The target is the small peptidoglycan-associated lipoprotein from Mesobacillus, in a sequence that may be just one domain of it.

Target sequence: MELNEDIKQIVFFSDDENYKQEASYYDAIIELKKEYPAEFENIVVISAANANKYYDLFKVNKFPAILIVHQEQVLANVNGIVSKDQIIEPLSAVLNND

The binder is a nanobody, numbered here simply by position along the chain shown.

Starting binder sequence: QVQLVETGGGLVQAGGSLRLSCAASGNISSFISIGWYRQAPGKQRELVAAIFLRGYPYYADSVQGRFTISRDNAKNAVYLQMNSLTPEDTAVYFCNAWRANRGFSGKNPDYWGQGTQVTVSS

Modelled complex:
Amino acid sequence: MELNEDIKQIVFFSDDENYKQEASYYDAIIELKKEYPAEFENIVVISAANANKYYDLFKVNKFPAILIVHQEQVLANVNGIVSKDQIIEPLSAVLNND
Amino acid sequence: QVQLVETGGGLVQAGGSLRLSCAASGNISSFISIGWYRQAPGKQRELVAAIFLRGYPYYADSVQGRFTISRDNAKNAVYLQMNSLTPEDTAVYFCNAWRANRGFSGKNPDYWGQGTQVTVSS
């Protein structure tokens, strides 16, 4: 697996069996894509069932989850059942380069 | 590379119904989302409804409860059932697909149909 170290890579781990509990993530993605379209063109969506093969890279074992990774460092990690704003605020902070 | 063809638009009186169809040339189960945007004259294009990933339906607040999005994987198509239409629903409706690329090696572009006119008369 090869990451583009020049970008802040967005990774979404979707829990296929509980997609109704992921509504806040989809709503956040819709809003964030409007503000950061270039960054969301690079989004990677991974099934939670396949997540263990990425554990060494991302250290994620709670789902659903959305991460931002840059130069092999996790800059944001939102996981579990949360509100839309609990996703947007930390991701926006990283994507705004603050 | 993904072709989207809309049908089902037309003229309808307020309170009426229409069903839009979008036929896709690609496998729609591979899309991050597939759905509908609309654009009224002089306004920006807005998301109306979409199906995300495994089937999560999203609706704009202005259409919630009146519109229903669905898909048929065997026909590679997505549908928008529009009920209780008002003149404020008058717009060109565009099918949109947000395609997933494999792994970490590509971009996930949006694809657009050419649009179908919906006109709701008072």

Every structure and every binding outcome described here is computed; none has been measured.

The first variant has two mutations: histidine in place of Arg54, in CDR2, and aspartate in place of Trp98, in CDR3. In the model it engages the target far less strongly than the current lead, which at this point is the starting design. Arg54 forms a salt bridge with the target's Asp16, and His54 keeps a hydrogen bond to it. Trp98 packs on the target's Ile29, Lys33, Phe40 and Ile43, whereas Asp98 keeps only a salt bridge with Lys33, and the whole pose shifts. A likely reason is that a small, charged side chain cannot replace a broad aromatic one on this largely greasy patch. Neither mutation is carried forward.

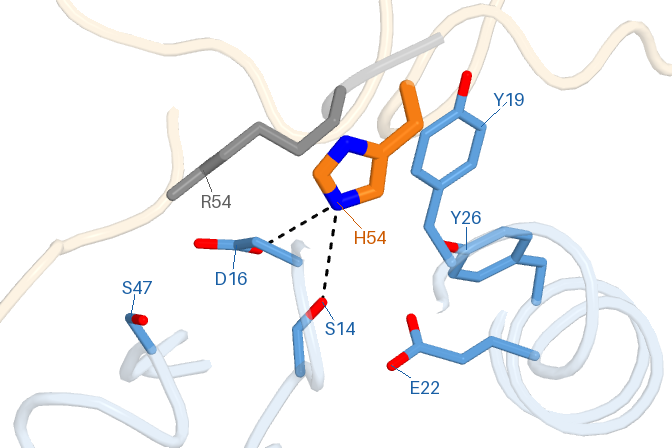
Histidine in place of Arg54, near Asp16 and Tyr19 of the target; the old side chain is gray, the new one orange and the target's residues blue. Throughout, dashed lines are the polar contacts of just the one model drawn; the text counts only contacts that most of the models share.

The next variant has tyrosine in place of Trp98 and arginine in place of Lys107, both in CDR3. It is expected to bind the target about as avidly as the current lead, which therefore stays unchanged. Tyr98 packs on the same four target residues as the tryptophan did and adds a hydrogen bond to the backbone of Phe40. Arg107 gives up the salt bridge that Lys107 makes with the target's Glu41 and only grazes that residue. Tyrosine is also a large aromatic, which probably explains why it is tolerated at 98.

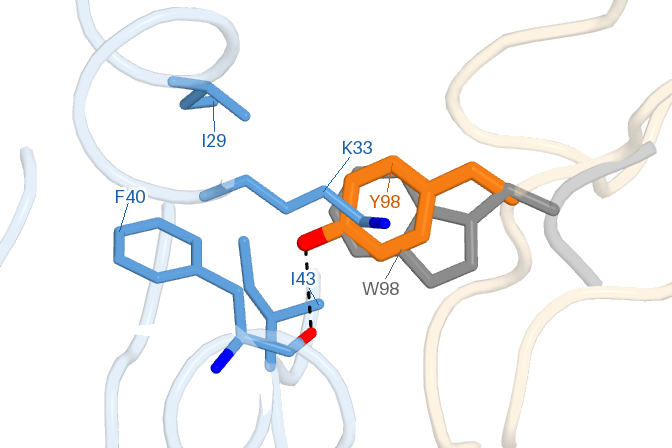
Tyrosine in place of Trp98, with the target's Ile29, Lys33, Phe40 and Ile43.

Now arginine in place of Lys107 is paired with glycine in place of Asn108, its neighbor in CDR3. Seemingly, this variant's predicted affinity for the target is far lower than that of the current lead. In the lead, Asn108 hydrogen-bonds through its backbone to the backbone of the target's Glu41, and through its side chain to the backbone of Ile43. The model finds no reliable placement for either new residue, so the contacts cannot say which mutation does the harm. The starting design remains the lead.

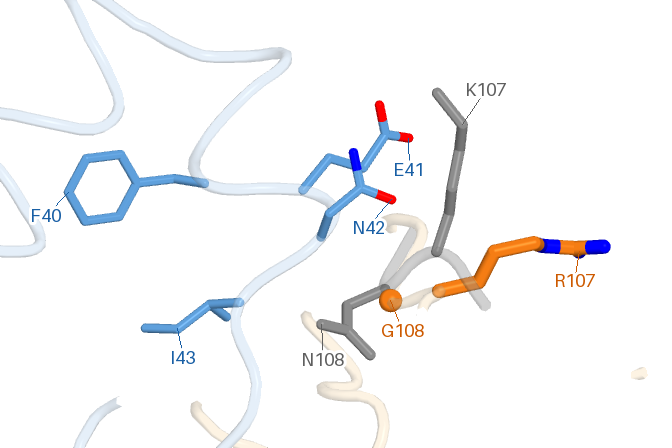
Arginine in place of Lys107 and glycine in place of Asn108, with the target's Phe40, Glu41, Asn42 and Ile43.

In the following variant, leucine takes the place of Phe52, in CDR2, and tyrosine the place of Lys107. The model has it engaging the target about as strongly as the current lead does, so neither mutation is kept. Leu52 still packs on Tyr26 and Ile30, two residues on a helix of the target. Tyr107 swaps the salt bridge with Glu41 for a hydrogen bond to it. Both positions keep the same target partners, which may be why so little changes.

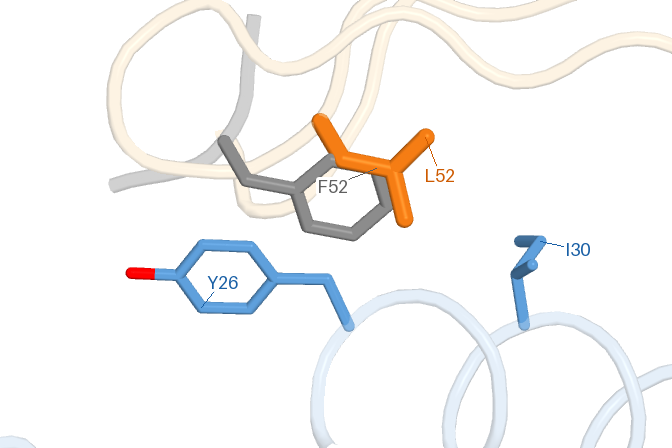
Leucine in place of Phe52, with the target's Tyr26 and Ile30.

Aspartate in place of Trp98 returns, this time with glycine in place of Asn108. This variant should, by prediction, bind the target far less avidly than the current lead, and both mutations are dropped. Neither new residue settles into a dependable position, so there are no new contacts to read. The earlier inference still fits: the acid has none of the aromatic surface that Trp98 lays across Ile29, Phe40 and Ile43. Glycine's share of the loss remains unknown.

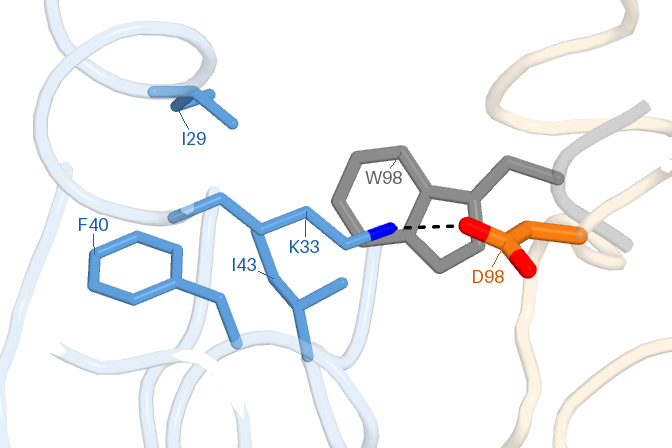
Aspartate in place of Trp98, with the target's Ile29, Lys33, Phe40 and Ile43.

Two CDR2 tyrosines change next: glutamate goes in place of Tyr56 and aspartate in place of Tyr58. Seemingly, the variant's affinity for the target, as modelled, is far lower than that of the current lead, which stays as it was. Tyr56 packs on the target's Tyr19, Ala23 and Tyr26 and hydrogen-bonds to Asp27, while Tyr58 packs on Ile30. The acids have no trustworthy placement. Their negative charges would probably be unwelcome close to the target's own Asp27.

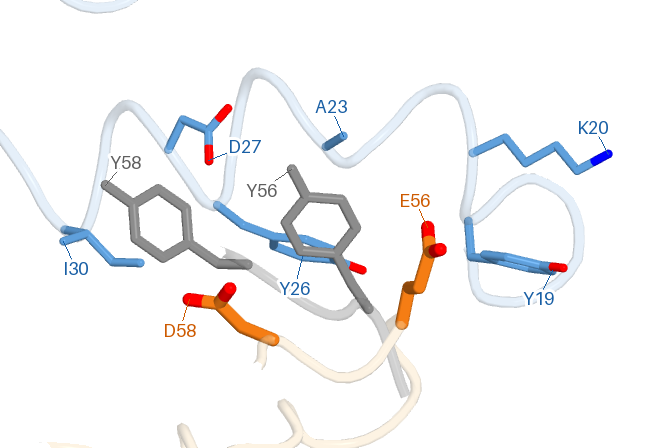
Glutamate in place of Tyr56 and aspartate in place of Tyr58, with the target's Tyr19, Ala23, Tyr26, Asp27 and Ile30.

The next variant puts leucine in place of Ile32, in CDR1, and leucine in place of Phe52. It is predicted to engage the target more strongly than the current lead does, so it becomes the new lead and carries both leucines forward. Ile32 has only a glancing contact with the target's Ile43, and Leu32 packs on it properly. Leu52 keeps Tyr26 but gives up Ile30. Better greasy contact at 32 may help, although the two mutations are not separated here.

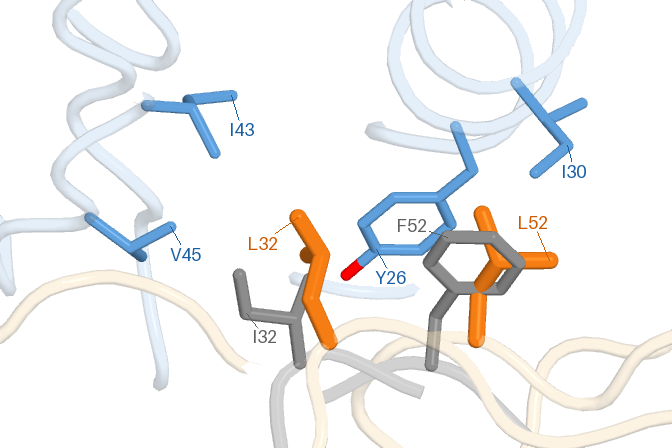
Leucine in place of Ile32 and of Phe52, with the target's Tyr26, Ile30, Ile43 and Val45.

Histidine in place of Arg54 comes back, now with aspartate in place of Gly103, in CDR3. This variant should bind the target more avidly than the current lead, according to the model, and both mutations join the two leucines in a new lead. His54 hydrogen-bonds to Asp16 and packs on Asp16 and Tyr19, giving up the arginine's salt bridge and its hydrogen bond to Ser14. Asp103, like the glycine, only grazes the target's Val44. The listed contacts do not account for the gain.

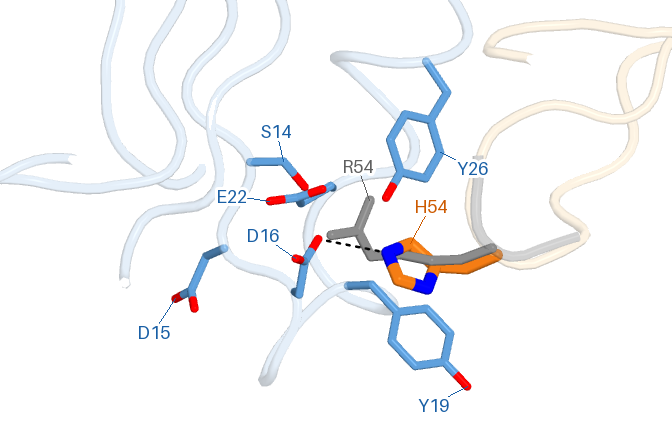
Histidine in place of Arg54, with the target's Ser14, Asp16, Tyr19 and Tyr26.

Phenylalanine in place of Leu52, which restores the starting residue, is now combined with tyrosine in place of Lys107. Seemingly, the variant's computed affinity for the target is lower than that of the current lead, and neither mutation is kept. Phe52 packs on both Tyr26 and Ile30, where Leu52 reaches only Tyr26. Elsewhere, however, the binder's Tyr58 loses its hydrogen bond to the target's Glu31 and its packing there. The larger ring may disturb that neighboring contact.

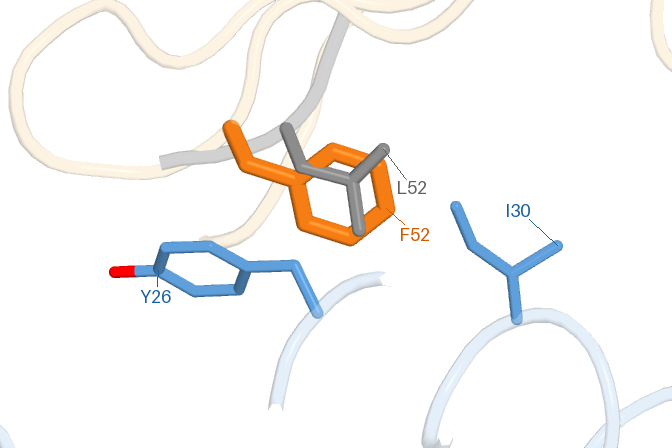
Phenylalanine in place of Leu52, with the target's Tyr26 and Ile30.

The same phenylalanine in place of Leu52 then appears with glycine in place of Asn108. In the prediction, this variant engages the target less strongly than the current lead, which is retained. Phe52 again gains Ile30, and Tyr58 again loses its hydrogen bond to Glu31. Gly108 has no lasting contact, whereas Asn108 shares a backbone hydrogen bond with Glu41. The disturbance around Tyr58 is a plausible cause, but glycine may contribute.

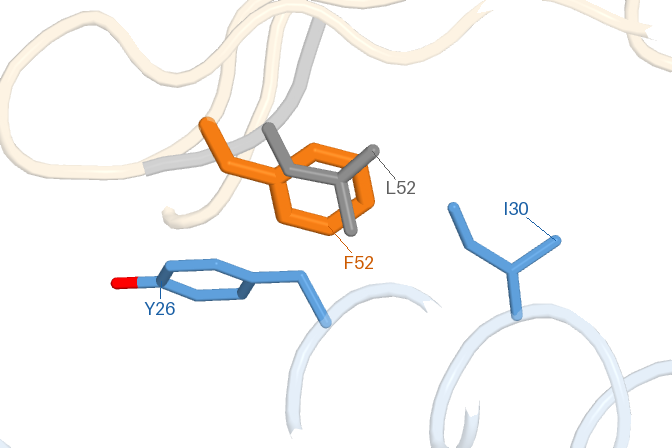
Phenylalanine in place of Leu52 in the variant that also has glycine at 108, with the target's Tyr26 and Ile30.

Glycine in place of Asn108 is next joined by arginine in place of Pro109. The variant is expected to bind the target about as avidly as the current lead, and the lead does not change. Gly108 trades its predecessor's backbone hydrogen bond with Glu41 for one from its own backbone to Asn42, while Arg109 merely brushes Glu41, as the proline did. Trp98 also picks up contact with Glu41. These exchanges may balance out, and they suggest that glycine at 108 is not always harmful.

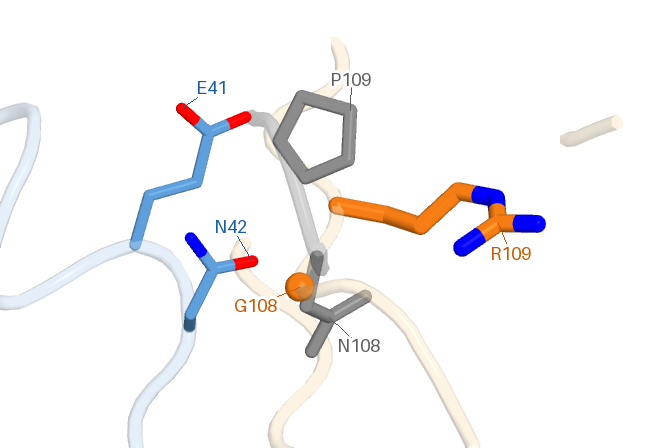
Glycine in place of Asn108 and arginine in place of Pro109, with the target's Glu41 and Asn42.

Arginine in place of Pro109 now accompanies phenylalanine in place of Leu52. Seemingly, its predicted affinity for the target is lower than that of the current lead, so Leu52 and Pro109 both stay. Phe52 packs on Tyr26 and Ile30 once more, and Tyr58 once more loses Glu31. Arg109 makes no stable contact. The repeated pattern points to the phenylalanine, though its partner has changed each time.

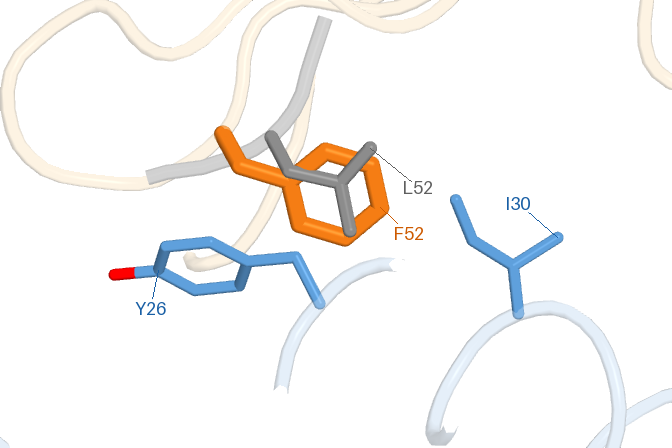
Phenylalanine in place of Leu52 in the variant that also has arginine at 109, with the target's Tyr26 and Ile30.

Isoleucine now replaces two residues at once, Leu53 in CDR2 and Phe104 in CDR3. The model shows this variant engaging the target far less strongly than the current lead, and both mutations are discarded. Ile53 still packs on Tyr26. Phe104 sits among Met1, Leu3, Gln9, Val11, Val44, Ile46, Tyr54 and Phe58 of the target, whereas Ile104 only skims Met1 and Val44. Losing the aromatic ring from this greasy pocket is the likelier cause.

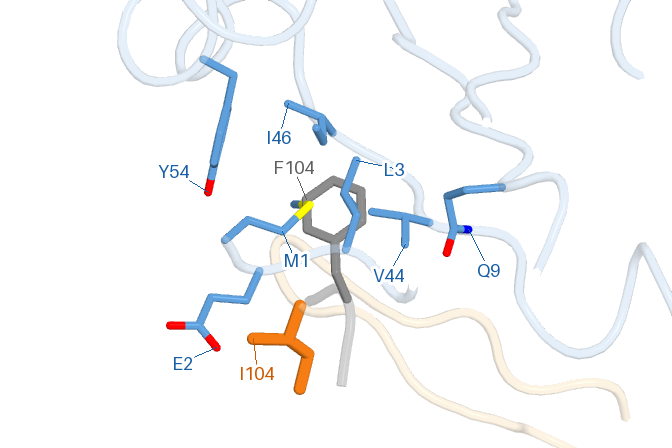
Isoleucine in place of Phe104, with the target's Met1, Leu3, Gln9, Val44, Ile46 and Tyr54.

Another variant has tryptophan in place of His54 and tyrosine in place of Arg102, in CDR3. By prediction, it should bind the target less avidly than the current lead, which keeps its histidine and arginine. Trp54 packs more widely, on Ser14, Asp16, Tyr19 and Tyr26, but hydrogen-bonds to Ser14 instead of Asp16. Tyr102 gains packing on Val45. Meanwhile the binder's Tyr56 loses Asp27 altogether, so the bulkier side chains may cost more nearby than they add.

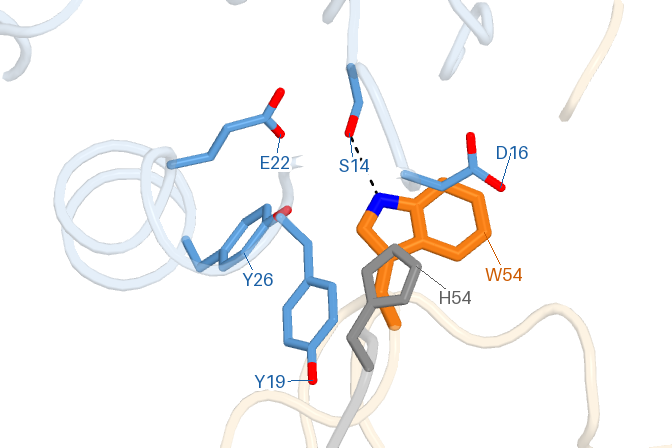
Tryptophan in place of His54, with the target's Ser14, Asp16, Tyr19 and Tyr26.

Asparagine in place of Tyr56 is tried alongside threonine in place of Asn101, in CDR3. Seemingly, the variant's modelled affinity for the target is far lower than that of the current lead, and neither mutation is carried on. Tyr56 packs on Ala23, Tyr26 and Asp27 and hydrogen-bonds to Asp27, but Asn56 hardly meets the helix. Thr101 keeps its backbone hydrogen bond with Val45 and loses the one with Ile43. Asparagine is probably too small, and lacks the ring, to do the tyrosine's work.

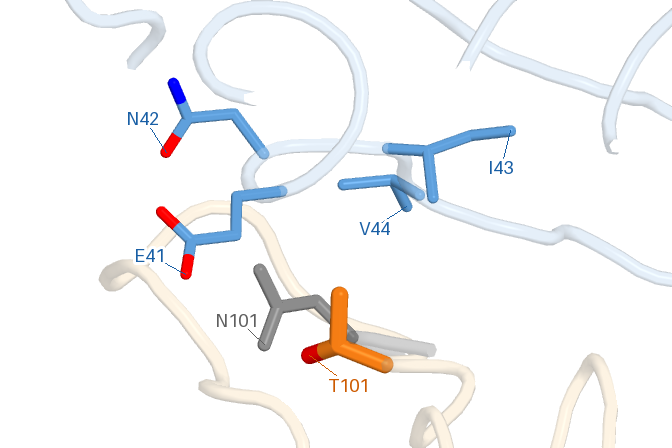
Threonine in place of Asn101, with the target's Glu41, Asn42, Ile43 and Val44.

Histidine then goes in place of both Leu32 and Tyr58. This variant is predicted to engage the target less strongly than the current lead does, so the leucine and tyrosine remain. Leu32 packs on Ile43 and Val45, but His32 only skims Val45. His58 still packs on Asp27, Ile30 and Glu31, with its hydrogen bond now to Asp27 rather than Glu31. Trp98 also loses several greasy contacts. A polar ring at 32 probably suits that patch poorly.

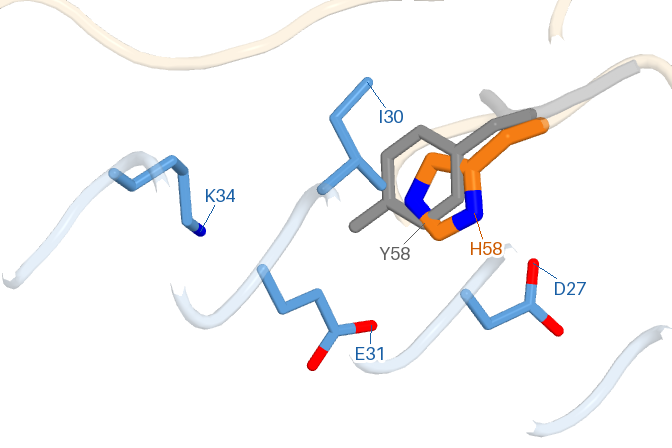
Histidine in place of Tyr58, with the target's Asp27, Ile30, Glu31 and Lys34.

The next variant places phenylalanine in place of Leu53 and isoleucine in place of Arg102. It should bind the target less avidly than the current lead, on the model's estimate, and is set aside. Phe53 packs on Phe12, Tyr26 and Val45, where Leu53 packs on Tyr26 alone. Ile102 touches Val44 only lightly. In exchange, Leu32 loses its packing on Ile43 and Val45, so extra aromatic contact at 53 may come at a neighbor's expense.

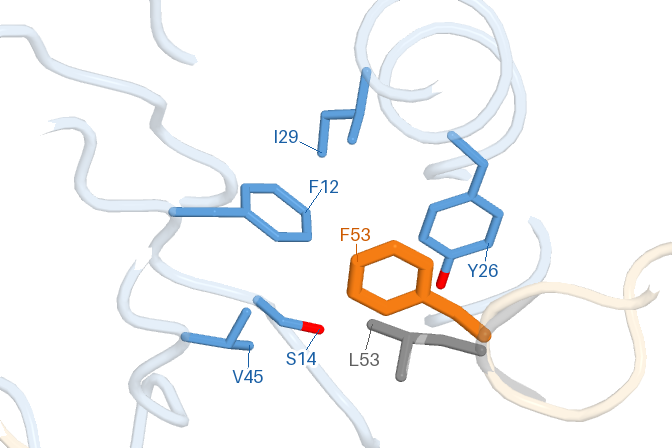
Phenylalanine in place of Leu53, with the target's Phe12, Ser14, Tyr26, Ile29 and Val45.

Tyrosine in place of Lys107 now meets arginine in place of Pro109. Seemingly, the variant's predicted affinity for the target is higher than that of the current lead, so both mutations are carried forward in a new lead. Neither new side chain holds a steady contact. Elsewhere, the backbone of Asp103 gains hydrogen bonds with Val45 and Tyr54, while the backbone pairing of Asn101 with Ile43 is lost. The contacts leave the cause open.

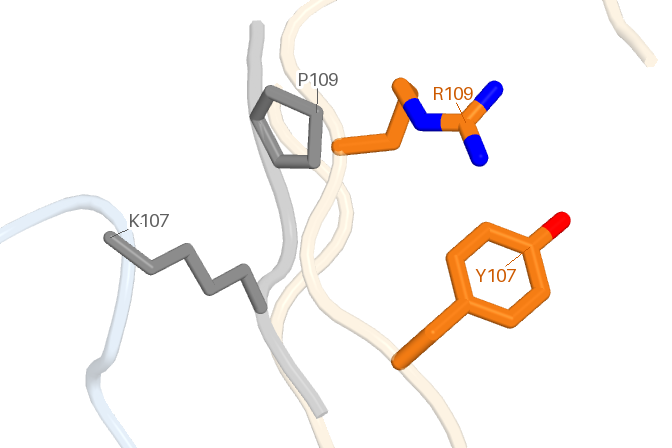
Tyrosine in place of Lys107 and arginine in place of Pro109, the old binder laid onto the new pose, with no target residue close enough to be drawn.

Isoleucine in place of Tyr58 is paired with isoleucine in place of Phe104. In the model, the variant engages the target far less strongly than the current lead, and both aromatics stay. Ile58 barely meets Asp27 and Ile30 and loses the hydrogen bond to Glu31. Ile104 still packs on the same residues as Phe104, but without a ring to set against Tyr54 and Phe58. Losing two aromatic side chains is the probable reason, with their shares unresolved.

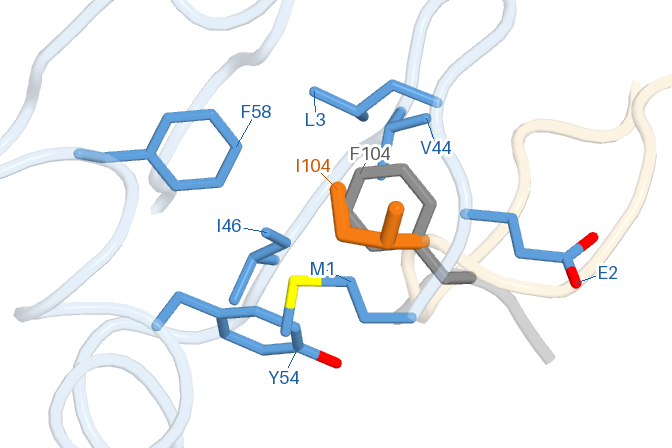
Isoleucine in place of Phe104, with the target's Met1, Leu3, Val44, Ile46, Tyr54 and Phe58.

The overall best is therefore the lead with Leu32, Leu52, His54, Asp103, Tyr107 and Arg109, predicted to bind far more strongly than the starting design.

Final binder sequence: QVQLVETGGGLVQAGGSLRLSCAASGNISSFLSIGWYRQAPGKQRELVAAILLHGYPYYADSVQGRFTISRDNAKNAVYLQMNSLTPEDTAVYFCNAWRANRDFSGYNRDYWGQGTQVTVSS

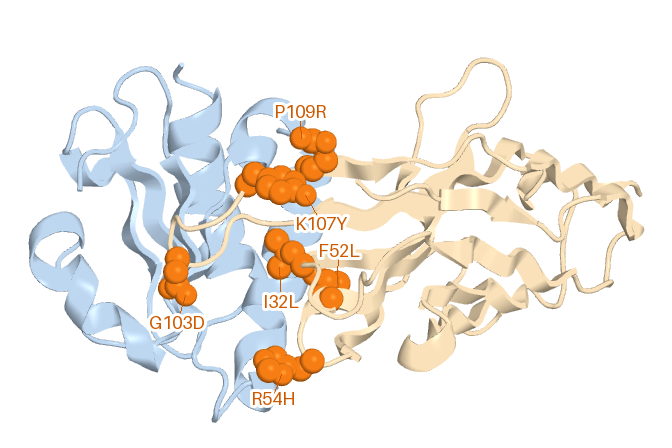
The whole final complex, with the target pale blue, the binder pale orange and the side chains that differ from the start shown as orange spheres.

What this target wants, as far as the predictions go, is first of all aromatic side chains at a few positions. They favor a large aromatic at 98, where tryptophan and tyrosine score alike and aspartate accompanies heavy losses. They favor phenylalanine at 104, since both variants with isoleucine there fall far behind. Tyrosines at 56 and 58 suit a helix that offers both greasy surface and the acids Asp27 and Glu31; acidic replacements look especially unwise, and no substitute tried at either position does well.

Around these, the predictions favor leucine at 32, against Ile43 and Val45, and leucine rather than phenylalanine at 52 once Leu32 is in place. At 54, a side chain that can hydrogen-bond to Asp16 seems preferable to a bulky tryptophan. Leu53 and Arg102 are best left alone, although their replacements were only tried alongside other mutations. Asp103, Tyr107 and Arg109 belong to the best design, but each arrived with a partner, so their separate value is unknown. Asn108 gives useful hydrogen bonds to the target's backbone, yet glycine there is sometimes tolerated. The broader caution is that a larger side chain with more contacts of its own can still weaken the predicted interface if its neighbors lose theirs.